An arginine projected from a loop in the middle of this site, with a methionine and a phenylalanine exposed on another loop and a glutamate-rich tail nearby. The target was a DUF5625 domain-containing protein from Odoribacter, possibly just one domain of it, and the binder was an 85-residue helical minibinder. Every structure and outcome here comes from prediction, not from any measurement of affinity.

Target sequence: MLTVAIGFLLLNCTDMKEGFLMTENARFYPDSLIISAYTDIPEEPMDSDFPYQSNQISGVDGTAPVRYTVVAVHSDNGFDKGLEYVSATRDGRIEIMRKHKMPAGNYSVDLRIYTEDHSVVIPECFKITAREETIE

Starting binder: SEKEKLVRILIGRSFNQWEQEVGQAGELLSYKERKAVFDFITKFLEENKDLATEENAERVIELAADLGKEKLREYREERRREAAQ

The predicted pose of the binder on its target:
Amino acid sequence: MLTVAIGFLLLNCTDMKEGFLMTENARFYPDSLIISAYTDIPEEPMDSDFPYQSNQISGVDGTAPVRYTVVAVHSDNGFDKGLEYVSATRDGRIEIMRKHKMPAGNYSVDLRIYTEDHSVVIPECFKITAREETIE
Amino acid sequence: SEKEKLVRILIGRSFNQWEQEVGQAGELLSYKERKAVFDFITKFLEENKDLATEENAERVIELAADLGKEKLREYREERRREAAQ
């Protein structure tokens, strides 16, 4: 009797998720950035390597730590290496390396937001426009 | 130091803010224009480190970006005068 009761408890034990993640209102304000497009003609950049950064994402609440990773960068120009240059900070900002190789075009970013037990991907939540600069 | 790190972050974010506001207004920028404004924002924040607190950060970014717009106008005016010679 006791052995069967213990076996039922073990069989009925479910793998319960702990904590929470709420992202229904997750968005960036603004939800876009303009960056200088890569060209084959090198120009001497500014001395700063400080990345392009979005503001911190709004509307995310969850059990700490809440983590962010960029899972895709889509483009309208056939460029397929956006993940080498676009990332997320620990506090939920999109970053683009200043010395990126993204040609002129429009890009969109899919962001994974997760905690230990919860995960969501928000597709196309941030837009990047890479524009050619003037020379003079 | 912690102050110097914060100043560097605020320089970078103020320059980013300025870039985005000008770009959203539809203006194209040259490399020389970006450098002139970056150097100006850097000097402003390095000369005013007491403004660089976490409490003031958002206001300082807004101020520095606005001063960057004024610097751009001055730079362009100077270039126009030189071209008219």

That arginine was the target's R98. In the starting model, the binder's first helix met it with F15, N16 and E19, while Q20 and G23 reached the target's strands at I34 and R131. The following binder loop ran beside the target's tail, E133 to E136. From the second helix, R34 paired with the target's E133, and F38 joined F15 against the target's M46.

## Design 1: L29I

The first replacement was L29I, in the binder's loop, where the leucine only grazed the target's E133 and T134. Judged against the starting design, the predicted effect on binding was neutral. Isoleucine made the same glancing contacts, and the binder's K35 picked up a salt bridge to the target's D47 without evident benefit. So little of the side chain met the target that its branching probably mattered little. The starting design stayed.

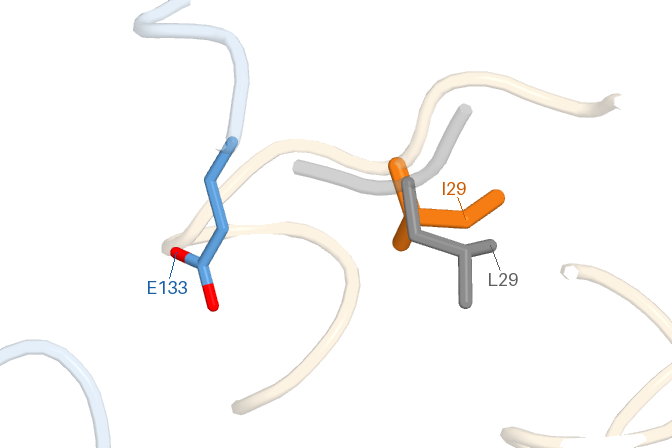
L29I beside the target's E133, with the old side chain in gray, the new one in orange and target residues in blue, as in all the close-ups. The close-ups each come from a single predicted structure, whose polar contacts are dashed; only those that persist from model to model count as bonds in the text.

## Design 2: G12L

G12L added a side chain in the binder's first helix, where glycine just brushed the target's F50. Set against the best design so far, the variant was predicted to bind less well and was dropped. Leucine did settle against the target's F50 and P51, but the binder's R13 lost its contacts with F50 and Q53, and G23 lost its backbone hydrogen bond to the target's R131. The extra bulk seems to have nudged the helix out of position.

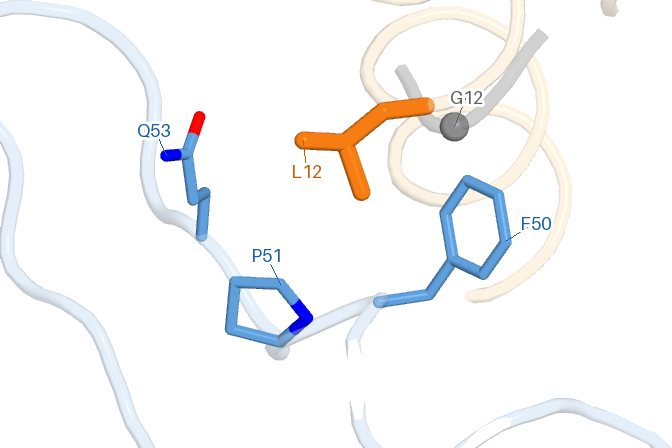
G12L with the target's F50, P51 and Q53.

## Design 3: K35T

K35T shortened a lysine in the binder's second helix that had no consistent partner on the target. The prediction showed no real change from the best design so far. Threonine came only into faint contact with the target's M46, so apparently little was given up or gained. It was not carried forward.

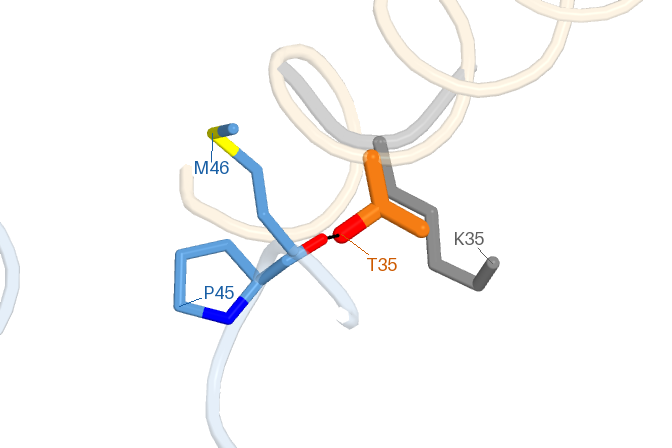
K35T near the target's P45 and M46.

## Design 4: F15P and E19S

Both replacements fell in the binder's first helix, where F15 lay against the target's M46 and R98, and E19 formed a salt bridge with R98. Together they strongly disfavored predicted binding and were discarded. The variant could not be placed on the target with confidence. Proline removes the aromatic ring and tends to disrupt a helix, while serine has neither the reach nor the charge of glutamate. Either could have been responsible.

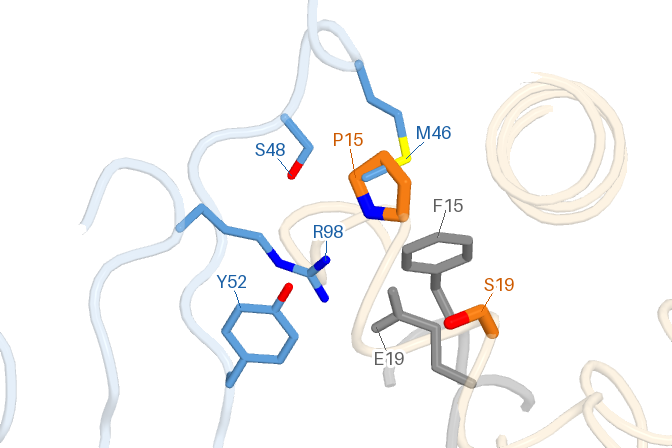
F15P and E19S laid onto the earlier design's pose, with the target's M46, S48, Y52 and R98.

## Design 5: L29D

L29D put a carboxylate in the binder's loop, in place of the leucine that skimmed the target's E133 and T134. The computed effect on binding was a large reduction, and leucine stayed. No reliable bound arrangement emerged. Since isoleucine had been tolerated, charge is a plausible culprit: the target's tail already carried E132, E133 and E136. Aspartate may also have altered the loop's shape.

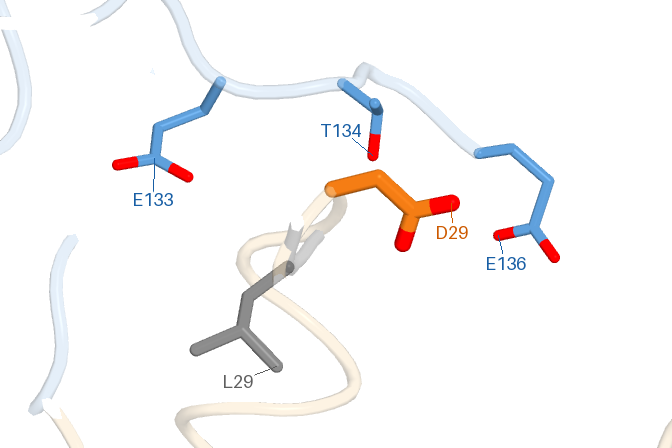
L29D laid onto the earlier design's pose, with the target's E133, T134 and E136.

## Design 6: R79L

R79L changed an arginine in the binder's third helix that made marginal contact with the target's E136. Compared with the best design so far, predicted binding was inferior, and the replacement was rejected. Leucine had no lasting contact with the target. Even a loosely placed positive charge may have helped near that acidic tail, since electrostatic attraction extends beyond direct contact.

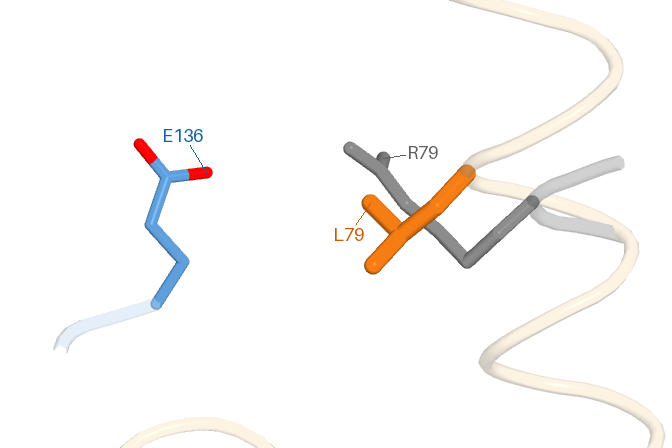
R79L and the target's E136.

## Design 7: I9F

I9F introduced an aromatic ring in the binder's first helix, where isoleucine lightly touched the target's F50. The model marked this as a step back, so isoleucine was retained. The ring found no stable partner. Despite some new packing farther along the helix, the binder's R13 left F50, N16 lost its hydrogen bond to the target's R98, and Q20 lost its bond to the backbone of the target's I34. As with G12L, added bulk near F50 appears to have shifted the helix.

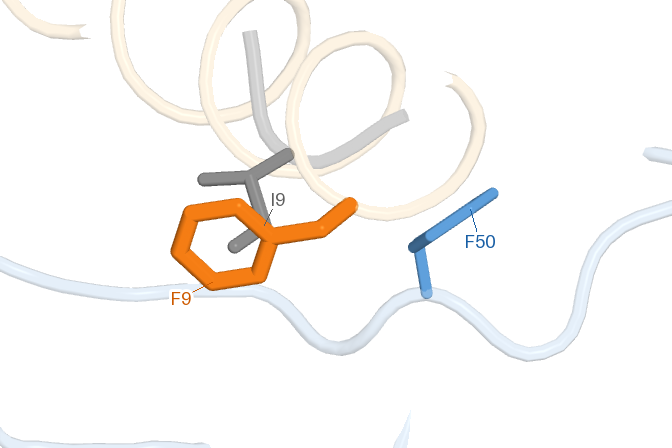
I9F and the target's F50.

## Design 8: F15E and F38V

These replacements removed the two binder phenylalanines that flanked the target's M46; F15 also contacted the target's R98, and F38 its S48. Applied to the best design so far, they heavily disfavored modelled binding and were not kept. The binder no longer had a dependable position on the target. Methionine's flexible, nonpolar side chain sits well against aromatic rings, and a glutamate and a small valine would probably cover it poorly. Their separate contributions remained unknown.

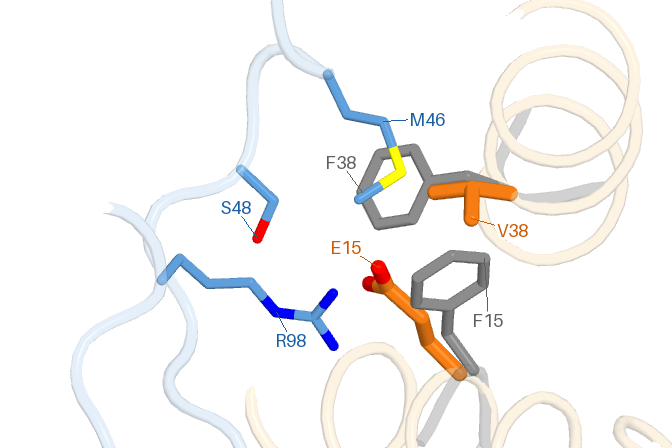
F15E and F38V laid onto the earlier design's pose, with the target's M46, S48 and R98.

## Design 9: Q20E

Q20E exchanged an amide for a carboxylate in the binder's first helix. The glutamine rested on the target's L33 and hydrogen-bonded to the backbone of I34. The effect on predicted binding was a severe reduction, and glutamine stayed. The modelling gave no trustworthy complex. Although the two residues are almost the same shape, charged glutamate cannot donate a hydrogen bond and is costly to shield from water, either of which could matter against a strand backbone beside a leucine.

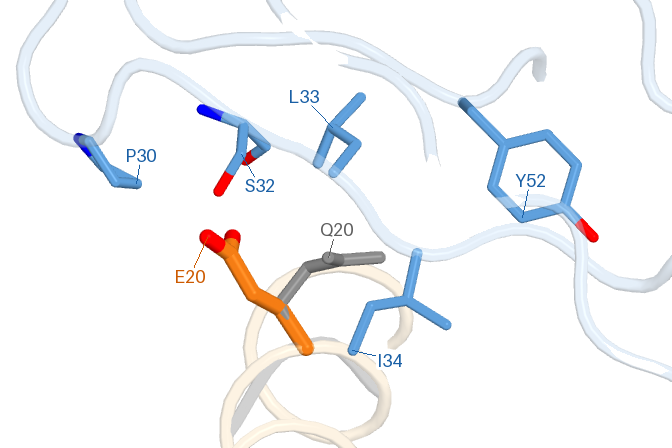
Q20E laid onto the earlier design's pose, with the target's P30, S32, L33, I34 and Y52.

## Design 10: L29M and K32L

L29M in the binder's loop was combined with K32L in its second helix. The old leucine grazed the target's E133 and T134, and the lysine grazed E136. Predicted binding was essentially indistinguishable from that of the best design so far, which stayed in place. Methionine remained peripheral, while the new leucine lay more closely against E136. That packing may have offset the lost positive charge, or neither replacement mattered much.

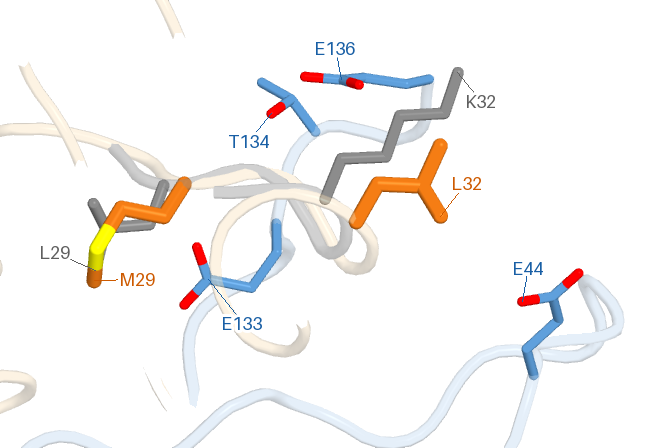
L29M and K32L with the target's E44, E133, T134 and E136.

## Design 11: L29R

L29R placed a positive charge where the binder's loop leucine brushed the target's E133 and T134. The computed result was no appreciable change, and it was not adopted. Arginine touched the same residues just as lightly and formed no salt bridge, though the binder's I9 moved closer to the target's F50. With isoleucine, methionine and arginine all tolerated, position 29 seemed to need no particular side-chain contact, and only the short, acidic aspartate had been penalized.

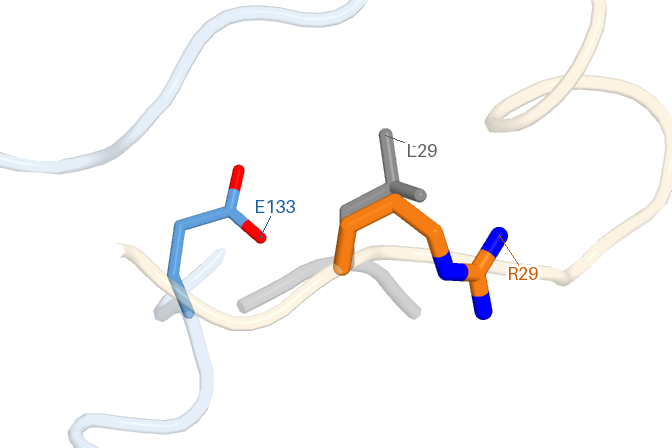
L29R beside the target's E133.

## Design 12: R34V

R34V replaced an arginine in the binder's second helix that lay along the target's E133 and formed a salt bridge with it, while sitting close to the like-charged R98. The replacement sharply disfavored predicted binding and was set aside. No convincing docked structure remained. Valine could neither reach nor neutralize the glutamate, and losing that pairing probably outweighed any relief of repulsion from R98.

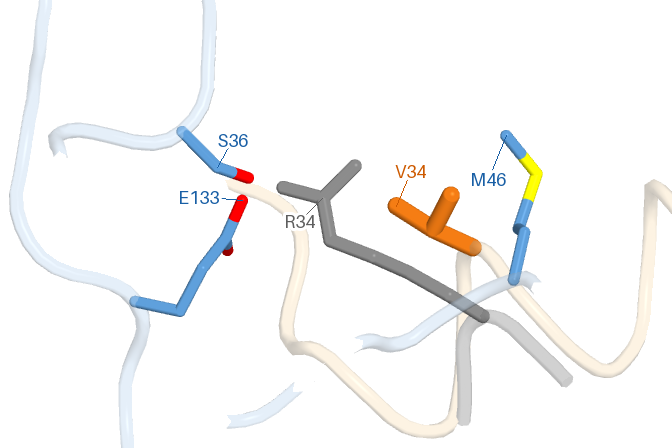
R34V with the target's S36, M46 and E133.

## Design 13: G23Y

G23Y added a large side chain late in the binder's first helix, where glycine offered only a backbone hydrogen bond to the target's R131. The predicted effect on binding was an improvement, and this became the best design so far. Tyrosine lay against the target's I34 and E133 and hydrogen-bonded to E133. There was apparently unused room over the strand here, suited to a ring that could cover nonpolar surface while presenting a polar tip.

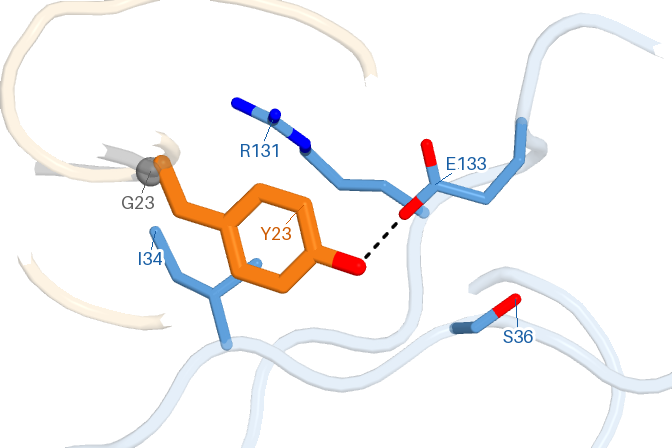
G23Y with the target's I34, S36, R131 and E133.

## Design 14: L28F and Y31K

On the G23Y background, L28F changed a binder loop residue that skimmed the target from R131 to T134, and Y31K changed a second-helix residue resting on the target's E43 and E44. The variant's predicted binding was about equal to that of the best design so far, so neither was kept. Phenylalanine made fuller contact with R131, E133 and T134, but lysine hardly reached E44, and the binder's K32 and R79 lost their contacts with the target's E136. Gains and losses may have cancelled.

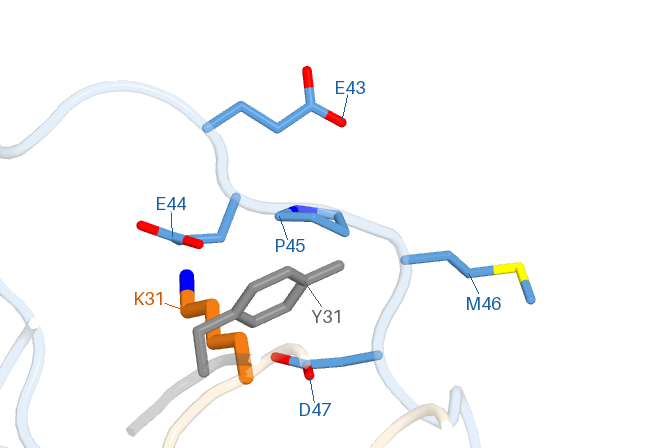
Y31K with the target's E43, E44, P45, M46 and D47.

## Design 15: G12D

G12D put aspartate at the first-helix glycine of the binder that lay just within reach of the target's F50. The prediction was a major regression from the best design so far, and glycine stayed. Aspartate pressed against F50, while the binder's R13 lost that contact and N16 traded its hydrogen bonds to the target's P51 backbone and R98 for one to the Q53 backbone. Since leucine had also fared worse, crowding is the likely shared problem, perhaps aggravated by a carboxylate against an aromatic ring.

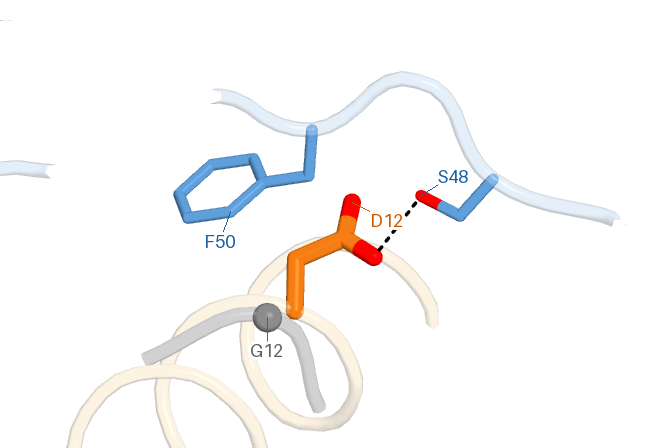
G12D with the target's S48 and F50.

## Design 16: R34Y

R34Y replaced the binder's second-helix arginine, which in the current model formed salt bridges with the target's E43 and E133. This strongly disfavored computed binding and was rejected. Tyrosine fitted against the target's M46 and E133 and even hydrogen-bonded to E133, but the ionic pairs were gone. Taken with R34V, this suggests that the position needed a long, positively charged side chain, for which packing was no substitute.

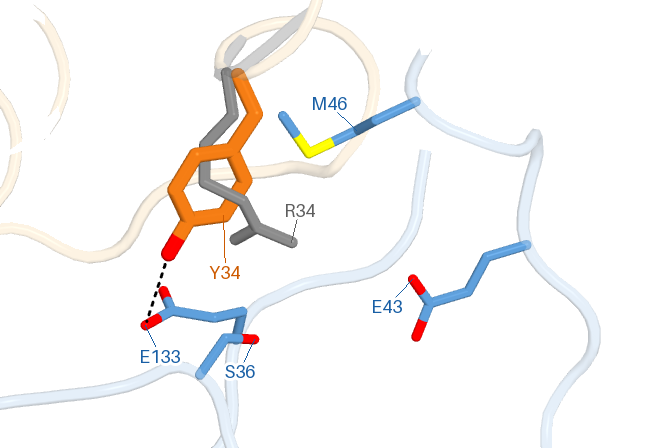
R34Y with the target's S36, E43, M46 and E133.

## Design 17: L28R

L28R introduced arginine in the binder's loop, where leucine made light contact with the target's R131, E132, E133 and T134. The modelled effect on binding was an improvement, and it joined G23Y in the best design so far. Arginine lay against T134, and the binder's neighboring L29 gained a main-chain hydrogen bond with the T134 backbone. The new charge formed no salt bridge and sat close to the target's R131, so the benefit more likely came from better seating of the loop, perhaps aided by general attraction to the acidic tail.

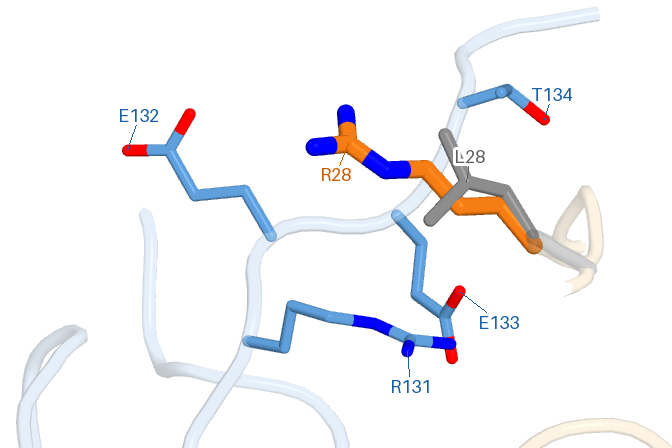
L28R with the target's R131, E132, E133 and T134.

## Design 18: R8K and N16Q

R8K and N16Q were conservative replacements in the binder's first helix. R8 had no regular target contact, whereas N16 hydrogen-bonded to the target's R98 and the backbone of P51. Against the best design so far, predicted binding was superior, and both were carried forward. Lysine just reached the target's F50. The longer glutamine switched partners, resting on the target's L33 and bonding to the backbone of Q53. The binder's R13 lost its bond to Q53, and Y23 shifted its packing from the target's E133 to R131. Glutamine's reach is an appealing explanation, but neither replacement was tested alone.

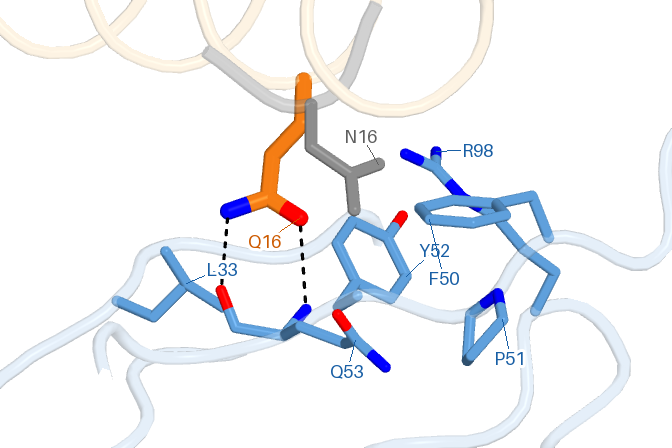
N16Q with the target's L33, F50, P51, Y52, Q53 and R98.

## What the target wants

The best design overall carried R8K, N16Q, G23Y and L28R. It was predicted to bind far better than the start, with a confidently modelled interface.

Final binder: SEKEKLVKILIGRSFQQWEQEVYQAGERLSYKERKAVFDFITKFLEENKDLATEENAERVIELAADLGKEKLREYREERRREAAQ

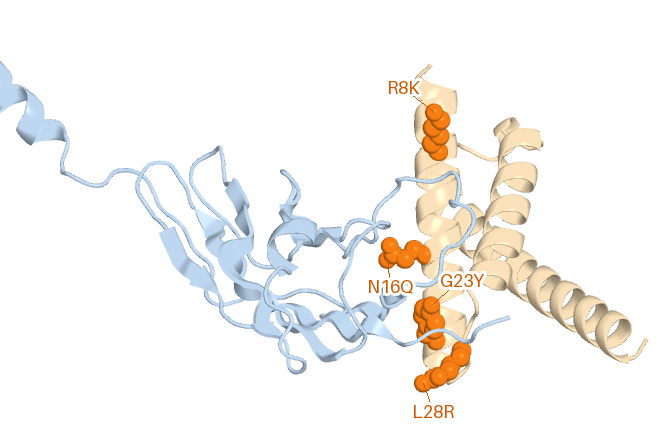
The final complex, with the target in pale blue, the binder in pale orange and the side chains that differ from the start as orange spheres.

The predictions favor a first helix with neutral glutamine at binder position 20, bonded to the target's I34 backbone, and tyrosine at 23, covering I34 and R131. They also favor Q16 toward the target's L33 and Q53, though only tested together with K8. The binder's F15 and F38 around the target's M46, and E19 opposite R98, look worth preserving, with the caution that they were only changed in pairs.

Along the target's acidic tail, the predictions favor arginine at binder position 34 to pair with E133, arginine at 28 in a loop bonded to T134, and retention of R79 on the third helix. Binder positions 29 and 35 offered little gain, as did the paired replacements at 31 and 32. They disfavor acidic residues at 12, 20 and 29, loss of the charge at 34, and extra bulk at 9 or 12, where the helix passes the target's F50.